Q: What is the target?

A: An NYN domain-containing protein from Brucellaceae, possibly just one domain of it. Every effect described here comes from comparing computed structures of the complex, not from measurement.

Q: These are the starting sequences, each numbered sequentially.

Target: MPSTFHTQKCCVLLDGNYVDRLSRHLRFDFIQFQEFMNRRYLVSNYIYYSTVPYSDDEFPKRRLLDWLSYNGFIVREKFESRHQHRNRLDSSSDLSLDIAVCALETCDHLDGILFVTNDTDMLAAISELQRRSKWVALAGELGRSEIGISEDLRRAADLCLPIDAIFNDGLRERSPDPVAG

Nanobody binder: QVQLQESGGGLVQAGGSLRLSCAASGNTFSAYDMGWYRQAPGKERELVASILVSGITNYADSVKGRFTISRDNAKNTVYLQMNSLKPEDTAVYYCAAAIPEGPLGTTFYEEDVVYWGQGTQVTVSS

The predicted pose of the binder on its target:
């Protein structure tokens, strides 16, 4: 293992709504993500938060959630309220409160928390975790796009990991070995 | 995606100075630890200087006091100021971007490099 951070214990909390938005622009490889993180940290848990339709509306996501639960993720479901379902204009539920509570409830035995999110509502949770001497990392799209992690979040977190680089780590072209000159 | 392009190499007399630049295209430069490597003919590539996202800098013993690494996140550029150049500094210099070790990391590791530049030649004549 190359990093001195391998002794750092952390939990990884993923906002499934944000992961869905990222997946429109890149291939989110959950296995590569786990491999990247496990090489660098002692990851206690990978927890994936997802909204689930009020009734039988969203079947294809069920397959992903089942796969995740068999592949090293703890899946936590938040069912859309009947009001959200009736609106049909916006199916997303705010997962940030649930994620923040999880982080605050579990952090005592951890050195840090990594969030996969761009939601600025996480700023208060980041501040509180840091007050408790826990480092906070964010992983996501960097830059000025709708899915990008905002400058406010980037300044608040102890570290931002560019999500596309995580997936390039497993697919990057290695530099050739030096040749005798 | 980040593409790295070095510039500023060339021929210089011993005792002279050069400033290398490495411009990053893309929107994520500030999230990477940055390093300069060099490779002379017949030798292994070596890390010359690094600058972490935290601002911590490190230098190879052979260049301490002569080389200075800096970064300008607003311009997506990392620099290597090379003073008091010696013929043994002759090499191809490569810019590298690495995923940070962690929030408290102090070290640049080659195995964490995800992007390499194409290199720029520096030749120091006697």
């Amino acid at each position: 293992m190359p990093s001195t951070f391998h002794t750092q214990k952390c939990c990884v909390l993923l906002d499934g709504n944000y992961v869905d938005r990222l997946s429109r622009h890149l291939r989110f490889d959950f296995i590569q993500f786990q491999e990247f993180m496990n090489r660098r940290y002692l990851v206690s848990n990978y927890i994936y938060y997802s909204t689930v339709p009020y009734s039988d509306d969203e079947f294809p996501k069920r397959r992903l959630l089942d796969w995740l639960s068999y592949n090293g993720f703890i899946v936590r479901e938040k069912f859309e309220s009947r009001h959200q379902h009736r609106n049909r204009l916006d199916s997303s539920s705010d997962l940030s409160l649930d994620i923040a509570v999880c982080a605050l409830e579990t952090c005592d035995h951890l050195d840090g928390i990594l969030f996969v999110t761009n939601d600025t509502d996480m700023l208060a949770a980041i501040s509180e975790l840091q007050r408790r001497s826990k480092w906070v990392a964010l992983a996501g799209e960097l830059g000025r796009s709708e899915i990008g992690i905002s400058e406010d979040l980037r300044r608040a977190a102890d570290l931002c990991l560019p999500i596309d680089a995580i997936f390039n780590d497993g697919l990057r072209e290695r530099s050739p070995d030096p040749v005798a000159g | 995606q980040v593409q790295l392009q070095e510039s500023g190499g060339g021929l210089v007399q011993a005792g002279g100075s050069l400033r290398l630049s490495c411009a990053a295209s893309g929107n994520t430069f500030s999230a990477y630890d940055m390093g300069w490597y060099r490779q002379a003919p017949g030798k292994e590539r070596e890390l010359v200087a690094s600058i972490l996202v935290s601002g911590i800098t490190n230098y190879a013993d052979s260049v301490k006091g002569r080389f200075t690494i800096s970064r300008d996140n607003a311009k997506n550029t990392v620099y290597l100021q090379m003073n008091s150049l010696k013929p043994e500094d002759t090499a191809v210099y490569y810019c590298a971007a690495a995923i940070p070790e962690g929030p408290l990391g102090t070290t640049f590791y080659e195995e964490d490099v995800v992007y390499w530049g194409q290199g720029t030649q520096v030749t120091v004549s006697s």

Where is the site?

A: The binder's CDR1 meets target Leu142, Arg154 and Pro162, while CDR3 reaches across Arg40, Trp135, Leu159 and the target's N-terminus. Throughout, replaced residues are the binder's and their partners are the target's.

Q: Thr28Ser/Leu104Arg comes first. CDR1's Thr28 rests on target Leu142, and CDR3's Leu104 has no steady partner. True or false: this is predicted to favor binding.

A: True, and it becomes the incumbent. Ser28 keeps the Leu142 contact and Arg104 lies against Trp135. Arginine suits aromatic faces, which may help, though neither replacement is tested alone.

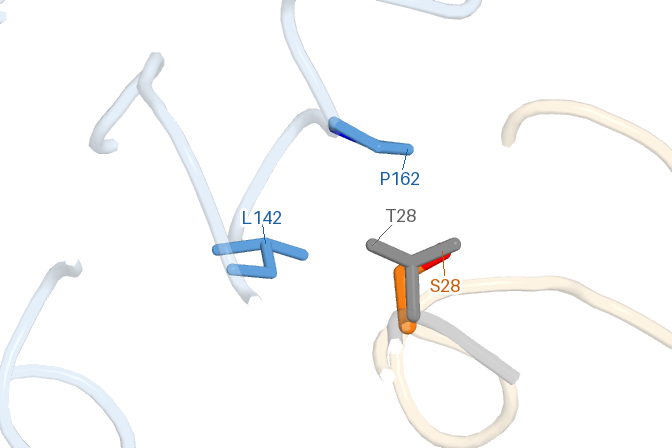
Thr28Ser near target Leu142 and Pro162, with the old side chain gray, the new orange and the target's residues blue. Throughout, dashed lines are the polar contacts of just the one model drawn; the text follows the consensus of the predictions, so the two can differ.

Q: In CDR3, Pro100 touches target Arg40 and Leu159, Glu111 touches Met1 and Arg174, and Tyr115 hydrogen-bonds to Asn168. Is Pro100Ile/Glu111Asp/Tyr115Phe a predicted upgrade?

A: No, a large downgrade. No reliable binding arrangement emerges, so contacts cannot explain it.

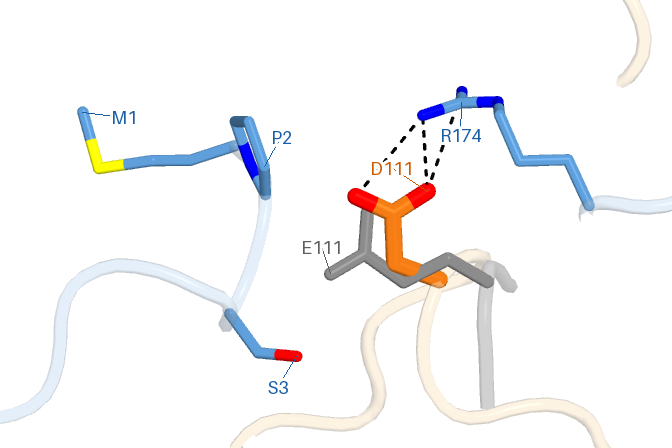
Glu111Asp with target Met1, Pro2, Ser3 and Arg174.

Q: Pro103 sits against target Trp135, Asp158 and Leu159, Arg104 against Trp135, and Tyr109 grazes Thr4. Claim: Pro103Leu/Arg104Gly/Tyr109Arg and the incumbent are predicted to bind about equally.

A: False; the variant fares worse. Leu103 keeps proline's partners and Arg109 only brushes Ser3 and Phe5. Gly104 loses Trp135, a plausible cost, and the loop may also loosen.

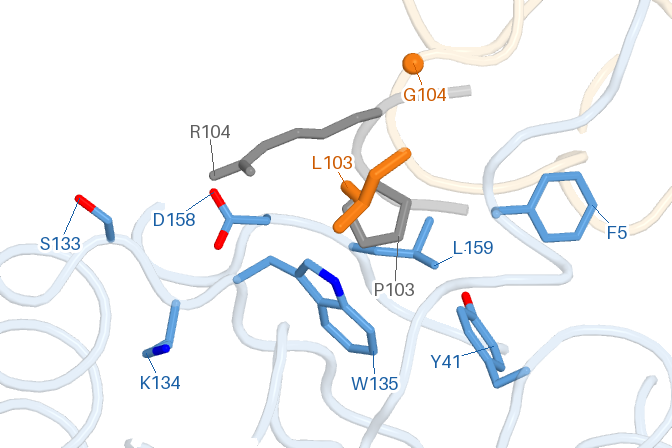
Pro103Leu/Arg104Gly with target Tyr41, Trp135, Asp158 and Leu159.

Q: How would Pro103Gln/Arg104Lys, at the same two residues against target Trp135, change the predicted interaction?

A: It would weaken it greatly, leaving no dependable pose. Keeping the positive charge is not enough; proline's ring or arginine's flat tip may matter.

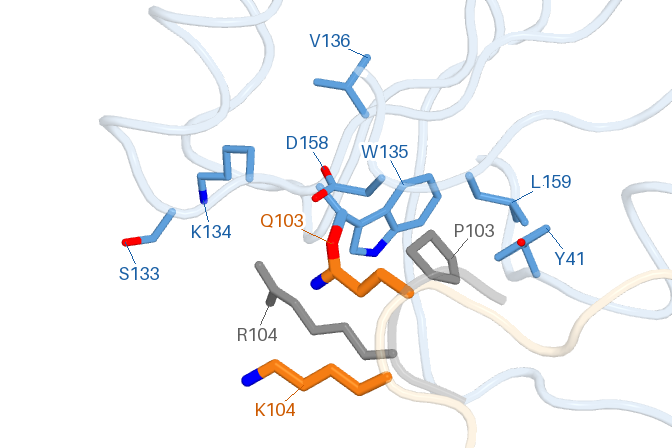
Pro103Gln/Arg104Lys with target Tyr41, Trp135, Asp158 and Leu159.

Q: Glu101 hydrogen-bonds to target Thr4 and touches Phe5, Gly102 skims Tyr41 and Leu159, and Tyr109 grazes Thr4. True or false: Glu101Ala/Gly102Gln/Tyr109Arg should favor modelled binding.

A: True, and all three carry forward. Ala101 makes a backbone hydrogen bond to Tyr41, which Pro103 now touches too, while Gln102 and Arg109 contribute little contact. A smaller residue at 101 may let the loop settle.

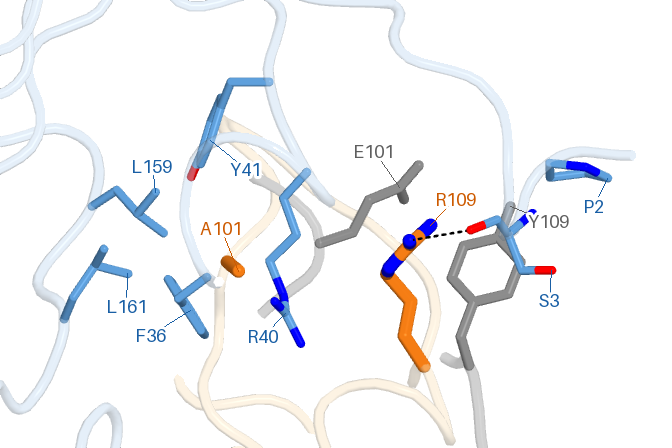
Glu101Ala/Tyr109Arg with target Ser3, Arg40, Tyr41 and Leu159.

Q: Pro100 now skims target Leu159 through Pro162, Glu111 has a backbone hydrogen bond to Arg40, and Tyr115 leans on Asn168. Is Pro100Arg/Glu111Asp/Tyr115Phe a predicted upgrade?

A: No, more of a sidegrade, so the incumbent stays. The binder shifts, with Arg100 hydrogen-bonding to Tyr41 and Asp158 and Phe115 meeting Gly170, but Asp111 hardly reaches the N-terminus. Gains and losses seem to cancel.

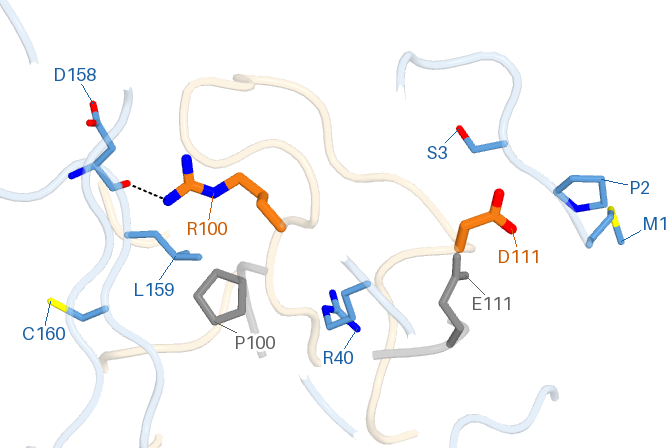
Pro100Arg/Glu111Asp with target Ser3, Arg40, Asp158 and Leu159.

Q: Ala101 and Glu111 make backbone hydrogen bonds to target Tyr41 and Arg40 respectively, and Asp112 forms a salt bridge with Arg40. Claim: Ala101Phe/Glu111His/Asp112Gln leaves predicted binding about equal.

A: False; it is far worse. Phe101 adds contact with Phe5 and Arg40, but His111 only grazes the N-terminus and Gln112 reduces the salt bridge to a hydrogen bond. Added bulk or lost charge could be responsible.

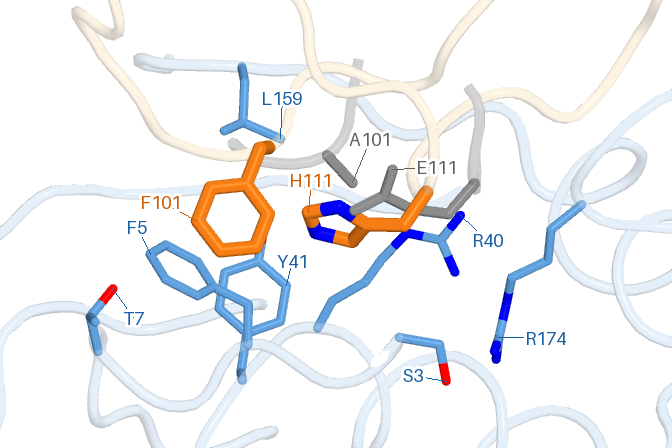
Ala101Phe/Glu111His with target Ser3, Phe5, Arg40 and Tyr41.

Q: CDR1's Ser30 brushes target Arg154, while Arg104 and Asp112 form salt bridges with Asp158 and Arg40 respectively. How would Ser30Gln/Arg104Met/Asp112Tyr change modelled binding?

A: It would weaken it sharply. Gln30 lies on Arg154 and Tyr112 on Arg40, but Met104 finds no steady partner. Losing both charge pairs is the likely cost.

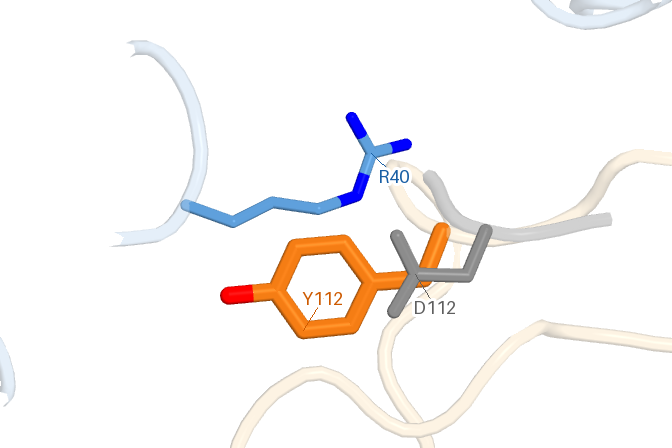
Asp112Tyr beside target Arg40.

Q: Pro100 skims the stretch from target Leu159 to Pro162, Arg109 has no steady partner, and Tyr115 leans on Asn168. True or false: Pro100Arg/Arg109Tyr/Tyr115Phe is expected to favor binding.

A: True, giving a new incumbent. In a shifted pose, Arg100 has a backbone hydrogen bond to Tyr41, the restored Tyr109 meets Thr4, and Phe115 covers Ala165 and Asn168. The earlier sidegrade shares Arg100 and Phe115, so restoring Tyr109, keeping Glu111, or both appear to make the difference.

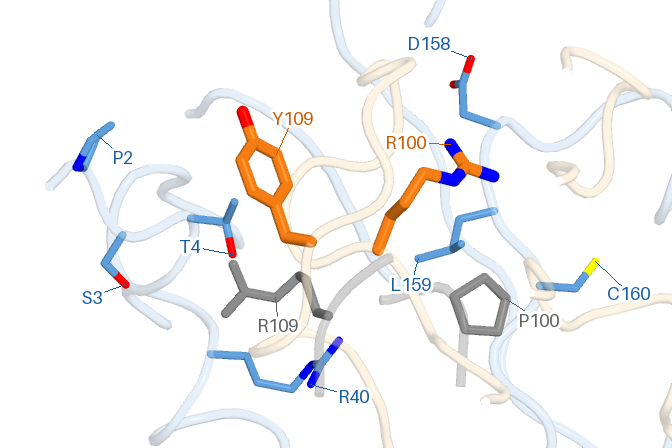
Pro100Arg/Arg109Tyr with target Thr4, Arg40, Asp158 and Leu159.

Q: Ala101 now sits against target Thr4 and Phe5, and Pro103 against Tyr41, Trp135 and Leu159. Is Ala101Asp/Pro103Val a predicted upgrade?

A: No, a steep downgrade with no trustworthy pose. Charge beside Phe5 or losing proline's rigidity might be the cause, but no contacts can confirm it.

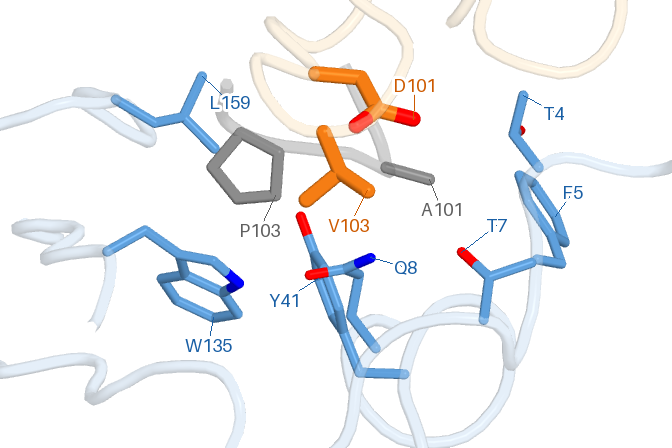
Ala101Asp/Pro103Val laid onto the earlier design's pose, with target Thr4, Phe5, Tyr41 and Trp135.

Q: Besides Ala101's contacts with target Thr4 and Phe5, Arg104 touches Trp135 and pairs with Asp158. Claim: Ala101Ser/Arg104Phe and the incumbent bind about equally in prediction.

A: False; the variant is worse. The pose moves, and Ser101 makes a backbone hydrogen bond to Tyr41. Phe104 touches both of arginine's partners but cannot form the salt bridge, which probably matters.

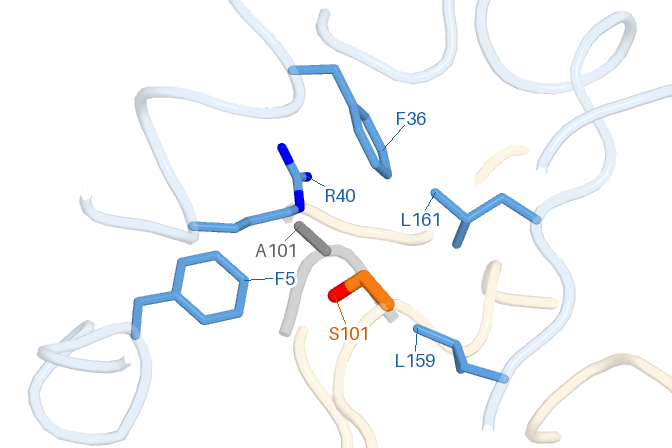
Ala101Ser, with the old binder laid onto the new pose, near target Phe5, Phe36 and Arg40.

Q: CDR1's Tyr32 touches target Pro162 and Ala165 and hydrogen-bonds to Asp164. Pro103 meets Tyr41, Trp135 and Leu159, and Glu111 hydrogen-bonds to Ser3 and Thr4. How would Tyr32Leu/Pro103Ala/Glu111Lys change the predicted interaction?

A: It would weaken it. Leu32 scarcely reaches Pro162, Ala103 loses Tyr41, and Lys111 only brushes His6. Neither leucine nor lysine reproduces the old hydrogen bonds, so the cost may be shared.

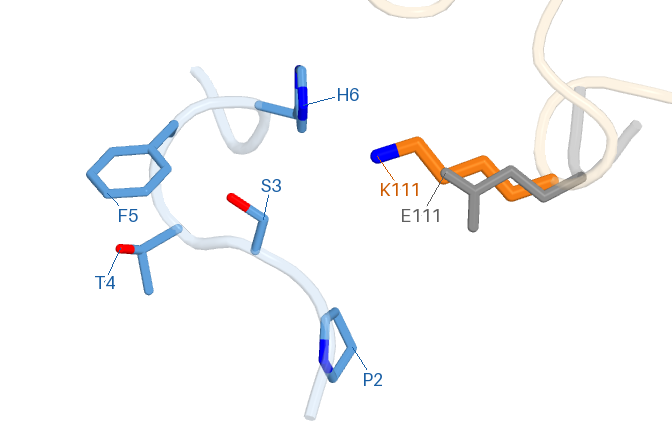
Glu111Lys with target Ser3, Thr4, Phe5 and His6.

Q: Ala101 and Tyr109 both touch target Thr4, and Ala101 also Phe5. True or false: Ala101Trp/Tyr109Lys is predicted to favor binding.

A: False; it strongly disfavors it. Trp101 lies on Arg40 and Tyr41, Lys109 has no steady partner, and the binder shifts, costing its Ile99 the contacts with Arg40 and Leu159. Tryptophan may be too large here.

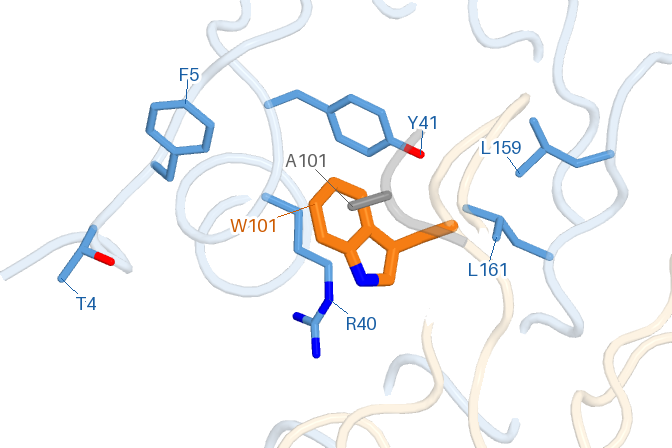
Ala101Trp with target Thr4, Phe5, Arg40 and Tyr41.

Q: CDR1's Asn27 touches target Gly143, while Ala101 and Glu111 hold the N-terminus around Thr4. Is Asn27Leu/Ala101Glu/Glu111Tyr a predicted upgrade?

A: No, a major downgrade. Glu101 forms salt bridges with Arg40 and Arg172 in a shifted pose, yet Leu27 and Tyr111 lose steady contact. The new charge pairs apparently cannot offset releasing the N-terminus.

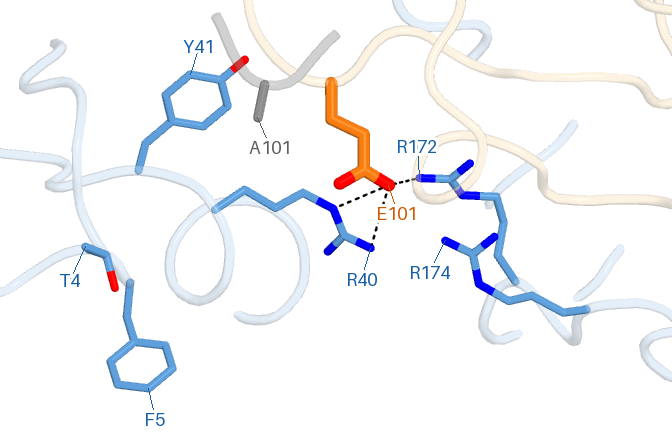
Ala101Glu with target Thr4, Phe5, Arg40 and Arg172.

Q: Asn27 rests on target Gly143, and Arg104 on Trp135 and Asp158. Claim: Asn27Lys/Arg104Tyr leaves expected binding about equal.

A: False; it is much worse. Lys27 gains a salt bridge with Glu141, but Tyr104, though touching both old partners, loses the one with Asp158. The binder's Arg100 and Pro103 also let go of Tyr41, suggesting a disturbed loop.

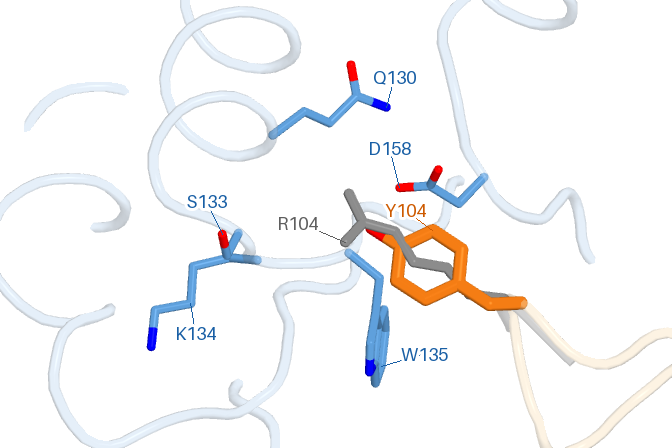
Arg104Tyr with target Lys134, Trp135 and Asp158.

Q: Gln102 touches target Thr4 and Gln8 and hydrogen-bonds to Thr7, while Arg104 pairs with Asp158. How would Gln102Ser/Arg104Tyr change modelled binding?

A: It would weaken it greatly. Ser102 seems too short to reach, and Tyr104 touches and hydrogen-bonds to Trp135 but loses Asp158. Two poor results with tyrosine point toward a need for arginine, without isolating it.

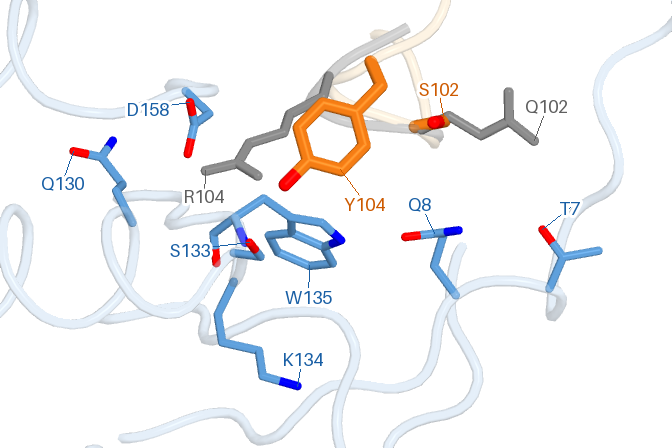
Gln102Ser/Arg104Tyr with target Thr7, Gln8, Trp135 and Asp158.

Q: Asn27 touches target Gly143, Gln102 hydrogen-bonds to Thr7, and Asp112 now to Thr4. True or false: Asn27Thr/Gln102Leu/Asp112Thr should favor predicted binding.

A: False; it disfavors it. Thr27 only skims Leu142 and Gly143, Leu102 touches Thr4 and Gln8 but cannot hydrogen-bond to Thr7, and Thr112 moves to Phe5 and Arg40. Fewer polar links to the N-terminus may explain it.

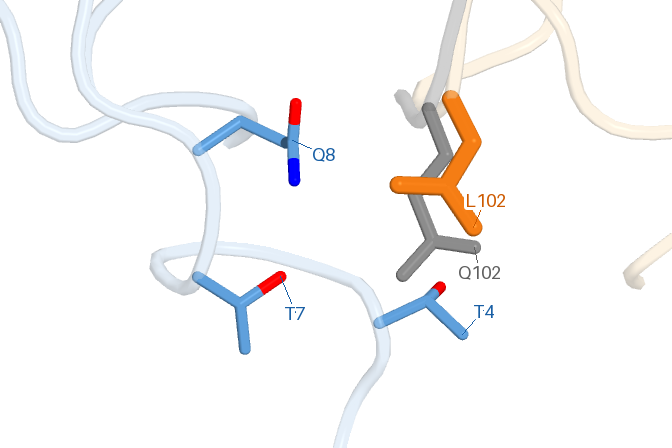
Gln102Leu with target Thr4, Thr7 and Gln8.

Q: Pro103 nestles against target Tyr41, Trp135 and Leu159, and Phe115 against Ala165 and Asn168. Is Pro103Arg/Phe115Tyr a predicted upgrade?

A: No, a large downgrade, with no credible pose. Tyr115 is compatible with earlier incumbents, so the likelier cause is a long, charged residue at 103 facing a hydrophobic patch.

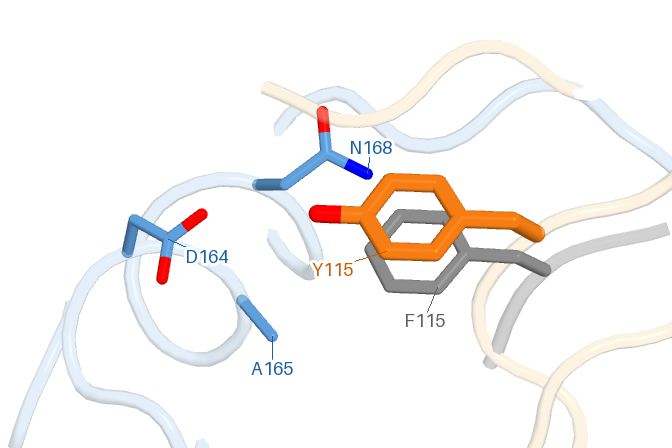
Phe115Tyr with target Asp164, Ala165 and Asn168.

Q: Which design is best overall?

A: The incumbent, carrying Thr28Ser/Pro100Arg/Glu101Ala/Gly102Gln/Leu104Arg/Tyr115Phe. Its modelled interface is confident, and it is predicted to bind far better than the starting design.

Its sequence: QVQLQESGGGLVQAGGSLRLSCAASGNSFSAYDMGWYRQAPGKERELVASILVSGITNYADSVKGRFTISRDNAKNTVYLQMNSLKPEDTAVYYCAAAIRAQPRGTTFYEEDVVFWGQGTQVTVSS

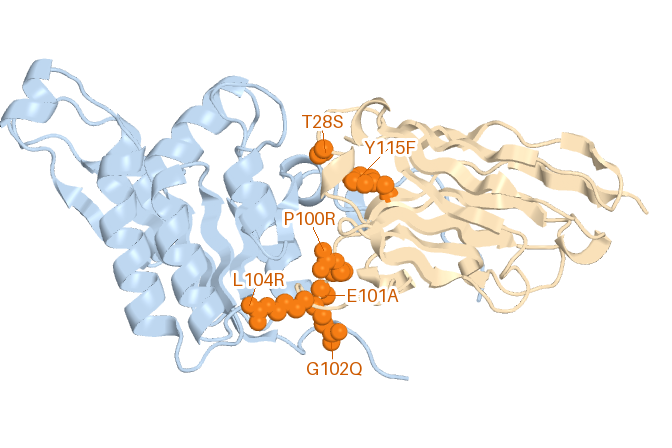
The final complex, with the target pale blue, the binder pale orange and side chains that differ from the start as orange spheres.

Q: What does this target want from a binder?

A: The predictions favor a CDR3 with proline at 103 against target Tyr41, Trp135 and Leu159, and arginine at 104 to touch Trp135 and pair with Asp158. The target's N-terminus suits a small Ala101, Tyr109 and the hydrogen-bonding Gln102, Glu111 and Asp112. The binder's Ile99 and Arg100 supply backbone hydrogen bonds to target Arg40 and Tyr41, while its Ser28, Tyr32 and Phe115 cover the region from target Pro162 to Asn168.

The predictions argue against bulk or charge at 101, replacing Pro103 or Arg104, and giving up the acids at 111 and 112. Since replacements always come in groups, these preferences remain inferences.